# Reshaping a nanobody against an archaeal Fido domain protein

The target was a Fido domain-containing protein from Archaea: MLKKYGGWLGFERGIIVFKSILTEAKAAKGIYRKAAILLRGIGTRRIFKDGNHRTAQALTETFLEMNNMQMKIQDSKEIIKFIKGILHHDIDEIEEWLKHGTTKRSNESFS

The starting binder was a nanobody of 113 residues: QVQLQESGGGLVQPGGSLRLSCAASGTILSYYVMGWYRQAPGKERELVASILIGDVTMYAESVEGRFTISRDNVKNTLYLQMNSLKPEDTAMYYCRDFFRDSWGQGTQVTVSS

The site was largely helical, with a hydrophobic face that included the target's Phe18, Leu22, Leu59, Phe63 and Met66. Nearby lay its charged Arg54, Glu61 and Glu65, and a loop carrying Phe48 and Asp50. The nanobody met this surface with its three binding loops (CDR1, CDR2 and CDR3) and the framework residues Tyr37 and Leu47.

All structures and outcomes here were computed rather than measured, with each effect inferred from a prediction of the interface. Every mutant was built on the best design so far and compared with it. Replacements always refer to the nanobody, and numbering runs sequentially along each chain instead of following an antibody scheme.

## Tyrosines in CDR1 and CDR2

The Tyr32Leu mutant was predicted to bind worse than the starting design. In CDR1, Tyr32 had only grazed the target's Asp50, yet with leucine the complex could not be modelled with confidence. So faint a contact did not explain the loss, though the ring may have helped shape the loop.

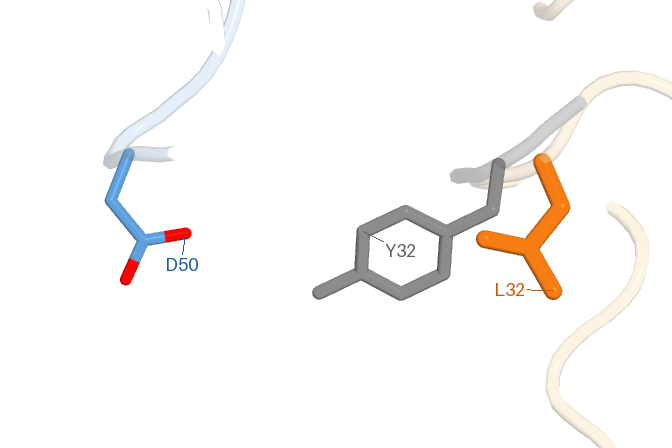
Tyr32Leu near the target's Asp50, with the old side chain in gray, the new one in orange and target residues in blue. Dashes in these pictures mark polar contacts in a single prediction; the text follows the consensus of the predictions, so the two can differ.

The predicted effect of Tyr59Leu on binding was detrimental. This CDR2 tyrosine had just brushed the target's Met66, and the mutant found no dependable binding position. Again the contacts said little, but a flat ring may have supported the nanobody's own surface better than a branched chain. The starting design was kept.

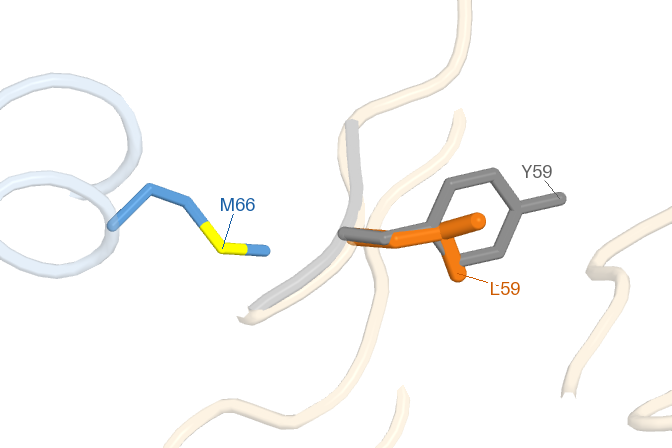
Tyr59Leu laid onto the earlier design's pose, beside the target's Met66.

## CDR3 and the neighbouring loops

In the Tyr31Leu/Phe98Arg/Arg100Leu mutant, the modelled association with the target was far stronger, and all three replacements were carried forward. Phe98 in CDR3 had made only glancing contact with the target's Arg54, Ala58 and Thr62. Arg98 lay against the target's Ala58 and Glu61, formed salt bridges with Glu61 and Glu65, and had a backbone hydrogen bond with Arg54. Neither new leucine touched the target consistently, while the nanobody's Val33 gained contact with the target's Thr62. Placing a positive charge beside the glutamates was a plausible source of the gain, but this mutant could not apportion credit.

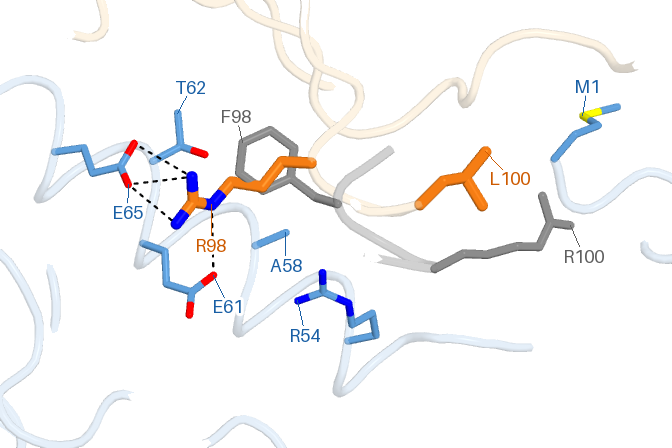
Phe98Arg and Arg100Leu, with the target's Arg54, Ala58, Glu61, Thr62 and Glu65.

When Ser50Thr/Ile53Val/Phe99Trp was introduced, the computed verdict was a large impairment. In CDR2, Ser50 had skimmed the target's Thr62 and Met66, and Ile53 had rested on its Phe18 and Phe48. In CDR3, Phe99 had covered the target's Gly51, Arg54 and Thr55. The mutant gave no reliable arrangement, so added bulk at 50 or 99 and lost reach at 53 all remained possible causes.

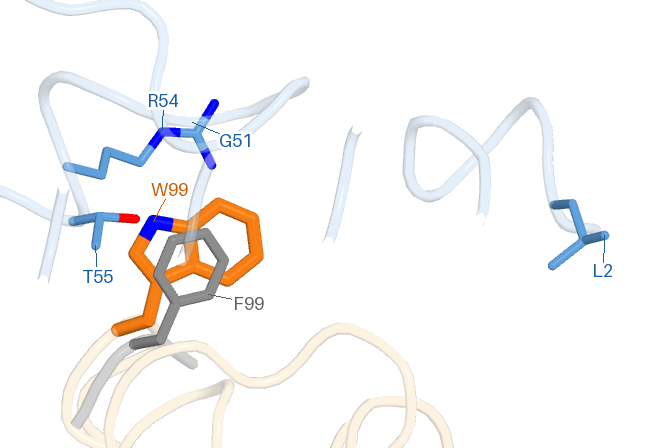
Phe99Trp, with the target's Gly51, Arg54 and Thr55.

In the presence of Phe99Val alone, predicted binding was enhanced, and this became the best design so far. Valine gave up the ring's packing and the backbone hydrogen bond with the target's Arg54, keeping only light contact with Arg54, Thr55 and Ala58. Those losses did not explain an improvement. A compact hydrophobic side chain may simply have let CDR3 settle more comfortably.

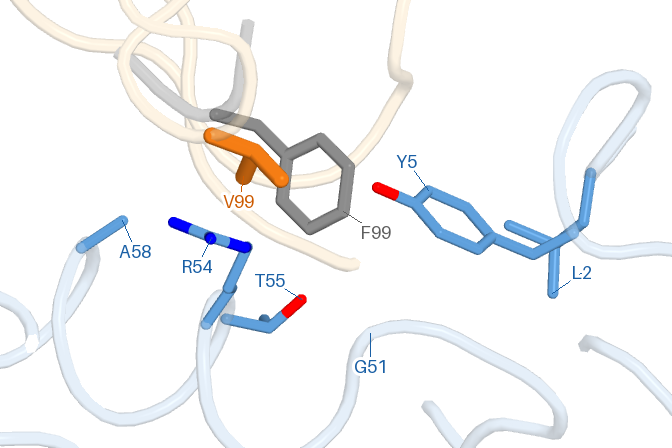
Phe99Val, with the target's Gly51, Arg54, Thr55 and Ala58.

As a result of Ser50Phe, predicted affinity fell sharply. The ring pressed against the target's Thr62 and Met66, which serine had hardly reached. However, the nanobody's Val56 lost its contact with the target's Phe18, and its Met58 lost the target's Thr62. The larger side chain seemed to wedge its CDR2 neighbours away from the surface.

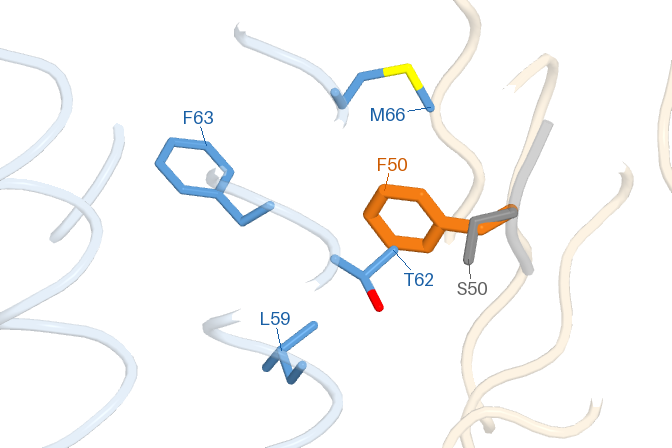
Ser50Phe, with the target's Leu59, Thr62, Phe63 and Met66.

The Thr27Tyr/Ile28Glu/Val56Ile mutant was expected to bind less well. Neither original CDR1 residue had engaged the target steadily. Tyr27 did not either, and Glu28 only brushed the target's Lys4. In CDR2, Ile56 sat on the target's Phe18 and Leu22 just as valine had, leaving no evident cause among the contacts.

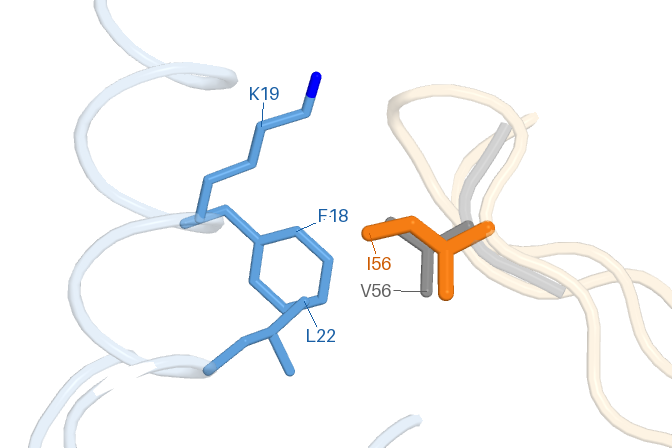
Val56Ile, with the target's Phe18, Lys19 and Leu22.

The computed effect of Arg98Tyr on binding was severely detrimental. Tyrosine could not reproduce arginine's salt bridges with the target's Glu61 and Glu65, and the modelled complex became uncertain. Here position 98 was tested on its own, and the result supported the inference that this acidic patch preferred a positive partner to an aromatic ring.

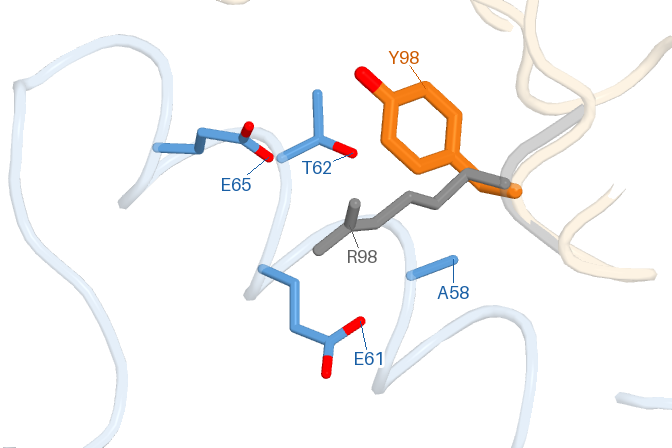
Arg98Tyr laid onto the earlier design's pose, with the target's Ala58, Glu61, Thr62 and Glu65.

## CDR1 and the residues around it

In the Leu31Tyr/Tyr32Leu/Val33Ile mutant, the predicted hold on the target was weaker. Tyr31 reached the target's Tyr5 and Phe11, where leucine had only grazed its Leu2. Ile33 kept valine's contacts with the target's Ala58, Leu59 and Thr62. By this stage Tyr32 had come to lie against the target's Tyr5, Phe48 and Thr55, and Leu32 maintained none of this. That loss fitted the earlier Tyr32Leu result, although the other replacements could have contributed.

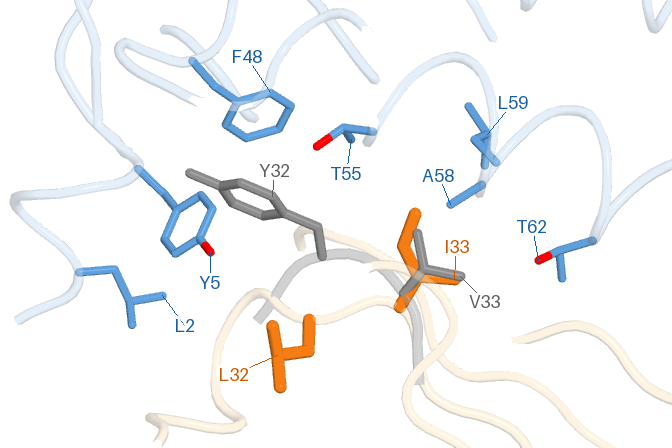
Val33Ile and Tyr32Leu, with the target's Tyr5, Phe48, Thr55, Ala58, Leu59 and Thr62.

With Ser30Asn introduced, the computed verdict was improvement, and the replacement was kept. Neither serine nor asparagine made lasting contact with the target from this CDR1 position. Elsewhere, the nanobody's Val99 now nestled against the target's Thr55. Any benefit was probably indirect, perhaps through a small change in how the loops sat.

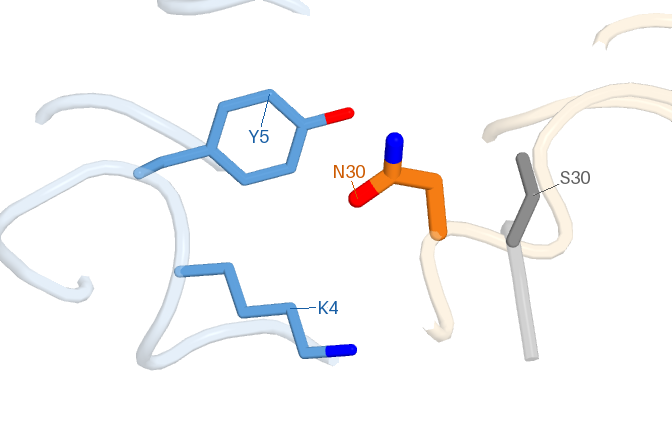
Ser30Asn, with the target's Lys4 and Tyr5.

In the presence of Val33His, predicted binding was greatly diminished. Valine had fitted against the target's Ala58, Leu59 and Thr62, whereas histidine yielded no trustworthy complex. Its larger, polar ring was probably a poor match for this close, mostly nonpolar spot.

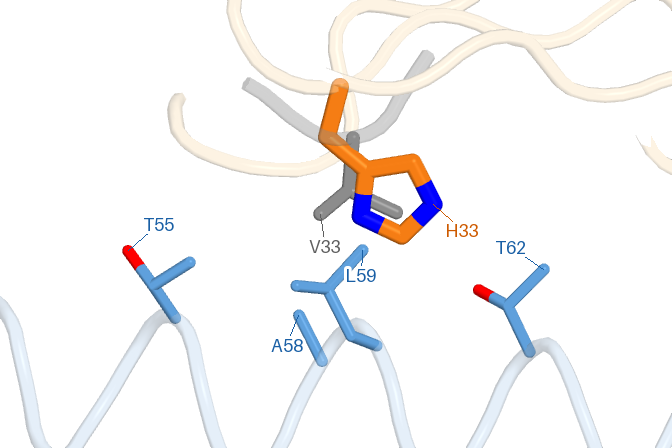
Val33His, with the target's Thr55, Ala58, Leu59 and Thr62.

As a result of Val99Gln, modelled affinity decreased. Glutamine exchanged valine's packing on the target's Thr55 for a hydrogen bond with it, and the nanobody's Tyr32 lost contact with that same threonine. A polar group must shed water to make such a bond, so the exchange may not have repaid the lost packing.

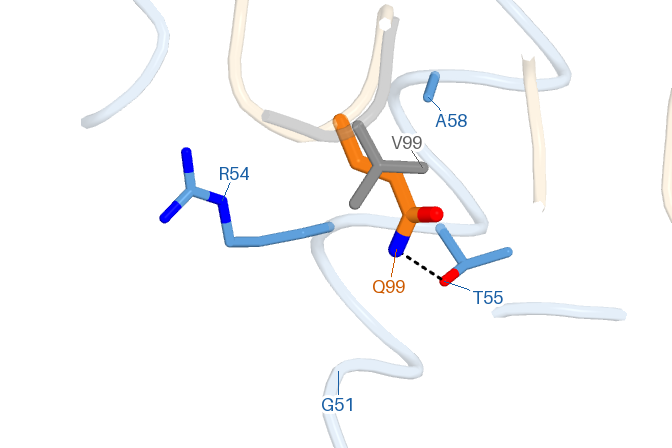
Val99Gln, with the target's Gly51, Arg54, Thr55 and Ala58.

The Val33Gln mutant was predicted to bind far worse. As with histidine, no convincing arrangement emerged to replace valine's fit on the target's Ala58, Leu59 and Thr62. Glutamine is flexible, so the rigidity of a ring was unlikely to be the whole problem. Size and polarity both remained suspects.

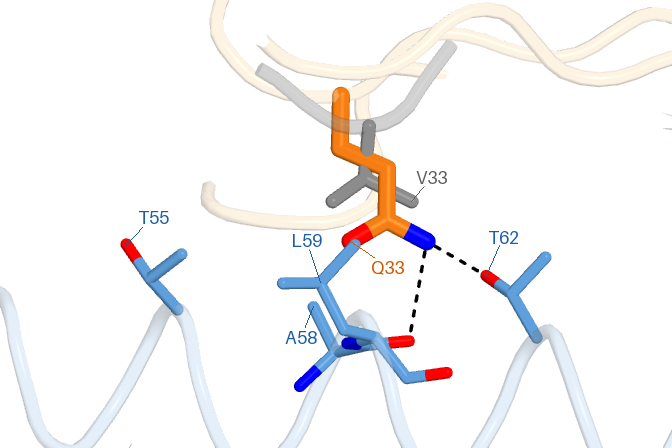
Val33Gln, with the target's Thr55, Ala58, Leu59 and Thr62.

The predicted effect of Leu29Asp on binding was roughly neutral, and leucine was retained. Neither side chain engaged the target consistently. This CDR1 position tolerated a switch from hydrophobic to charged, probably because it lay outside the contact surface.

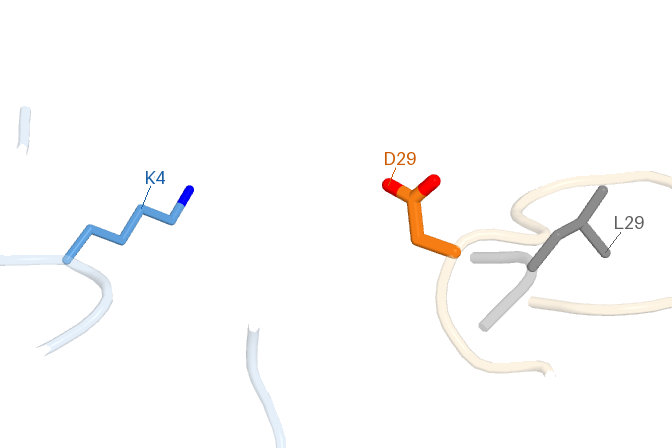
Leu29Asp, with the target's Lys4.

## Across the helical face

In the Val56Pro mutant, the computed association was much weaker. Proline still touched the target's Leu22 but no longer its Phe18. The nanobody's Met58 also lost the target's Thr62, while its Ile53 picked up the target's Phe11. Proline restricts the backbone, and these scattered changes suggested that CDR2 had shifted.

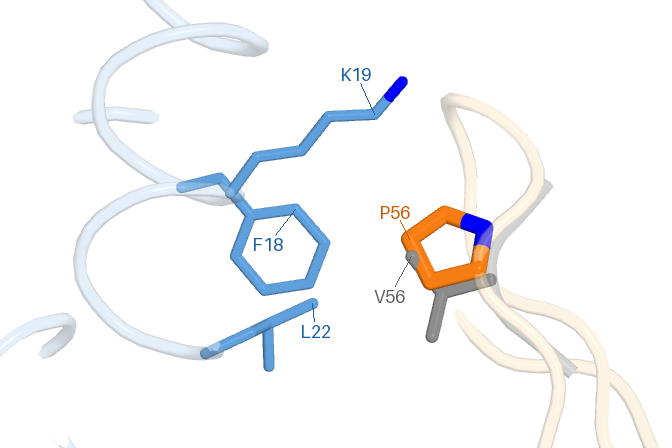
Val56Pro, with the target's Phe18, Lys19 and Leu22.

When Val33Thr was introduced, the predicted verdict was a large impairment. Threonine only skimmed the target's Ala58, Leu59 and Thr62, and the nanobody's Tyr32 and Val99 both lost contact with the target's Thr55. Threonine has nearly valine's shape, with a hydroxyl in place of a methyl group. Together with histidine and glutamine, it pointed to polarity as a shared fault at position 33.

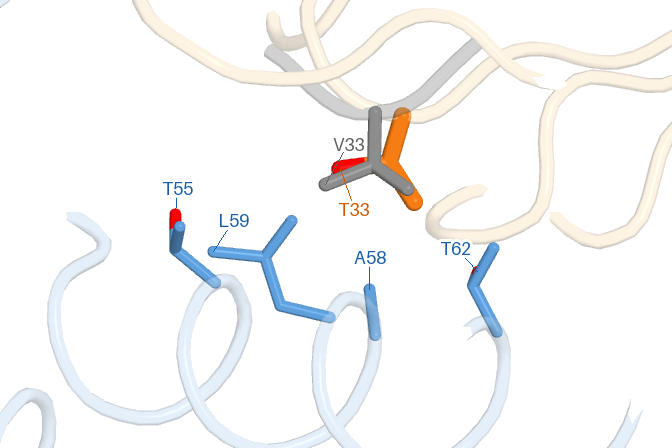
Val33Thr, with the target's Thr55, Ala58, Leu59 and Thr62.

In the presence of Arg96Asn, predicted binding appeared essentially unaffected, and the replacement was not adopted. Arg96 in CDR3 had only grazed the target's Glu65. Asparagine made no steady contact, while the nanobody's Val99 gained packing on the target's Arg54. Unlike Arg98, this arginine had formed no salt bridge, which may be why it was dispensable.

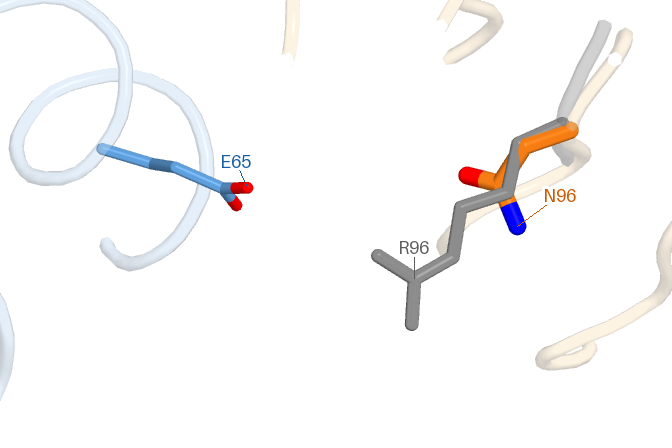
Arg96Asn, with the target's Glu65.

As a result of Leu29Val/Arg98Lys/Val99Ile, expected affinity declined. Position 29 stayed clear of the target. Lys98 kept the salt bridge with the target's Glu65 but lost the bridge and packing with Glu61, along with the Ala58 contact. Ile99 still rested on the target's Thr55, though the nanobody's Tyr32 no longer did. Both new CDR3 residues had backbone hydrogen bonds with the target's Arg54. Arginine's broad charged head may have spanned the glutamates better than lysine's amine, but that replacement was not tested alone.

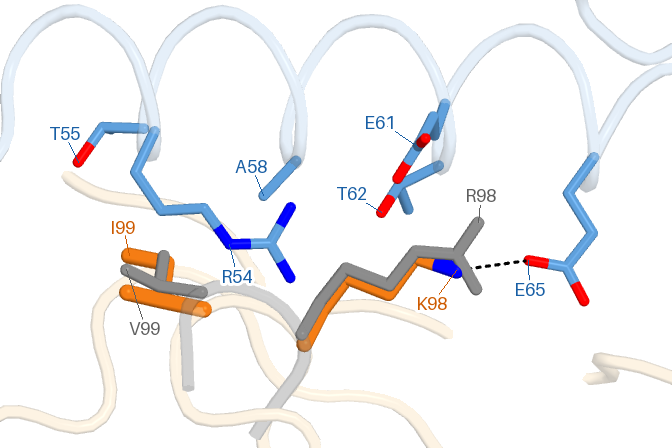
Arg98Lys and Val99Ile, with the target's Arg54, Thr55, Ala58, Glu61 and Glu65.

The Tyr59Phe mutant was predicted to bind about as well as the best design so far, which stayed unchanged. Phenylalanine brushed the target's Met66 just as tyrosine had. Set beside Tyr59Leu, this suggested that the ring mattered more than its hydroxyl.

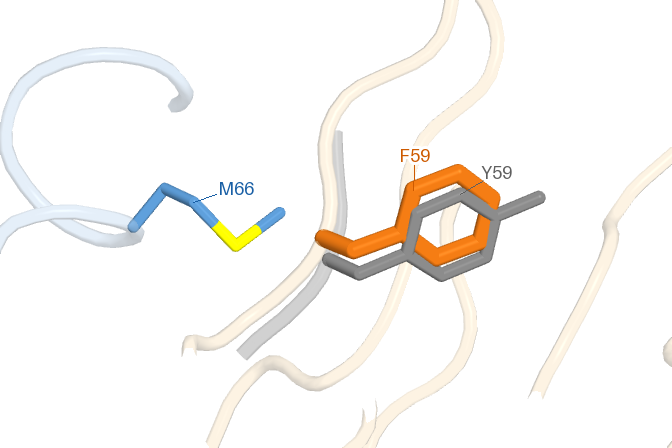
Tyr59Phe, with the target's Met66.

## The whole interface

The best design overall carried Ser30Asn/Tyr31Leu/Phe98Arg/Phe99Val/Arg100Leu. It was predicted to bind far better than the starting nanobody, and its interface was modelled with confidence.

Its sequence was: QVQLQESGGGLVQPGGSLRLSCAASGTILNLYVMGWYRQAPGKERELVASILIGDVTMYAESVEGRFTISRDNVKNTLYLQMNSLKPEDTAMYYCRDRVLDSWGQGTQVTVSS

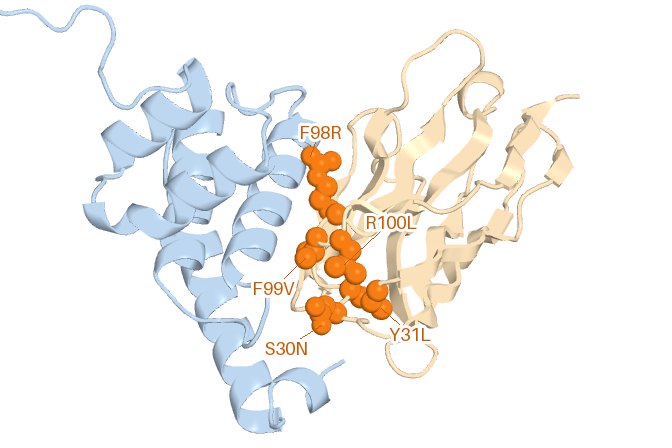
The final complex, with the target in pale blue, the nanobody in pale orange and side chains that differ from the start as orange spheres.

The predictions favored a hydrophobic core with a well-placed positive charge beside it. Position 33 called for a compact nonpolar side chain, valine, against the target's Ala58, Leu59 and Thr62. Position 98 did best with arginine, which reached both Glu61 and Glu65 on the target. Around the target's Thr55, the preferred partners were a small hydrophobic residue at 99 and tyrosine at 32, whose ring also met the target's Phe48.

In CDR2, the nonpolar Leu52, Ile53, Val56 and Met58 together covered the target's Phe18, Leu22, Phe48, Leu59, Thr62, Phe63 and Met66. The framework's Tyr37 hydrogen-bonded to the target's Glu65, and Leu47 lay against its Glu65 and Met66. Most of these nanobody residues were never varied alone, so their roles were inferred from the structure. Serine at 50 and an aromatic ring at 59 were also favored, as was asparagine at 30 despite its lack of direct contact.

The predictions argued against polar residues at 33, leucine at 32 or 59, a bulky ring at 50, proline at 56, tyrosine at 98, and phenylalanine or glutamine at 99. They also cautioned against judging a replacement by its new contacts alone, since several mutants gained a contact while their neighbours lost theirs.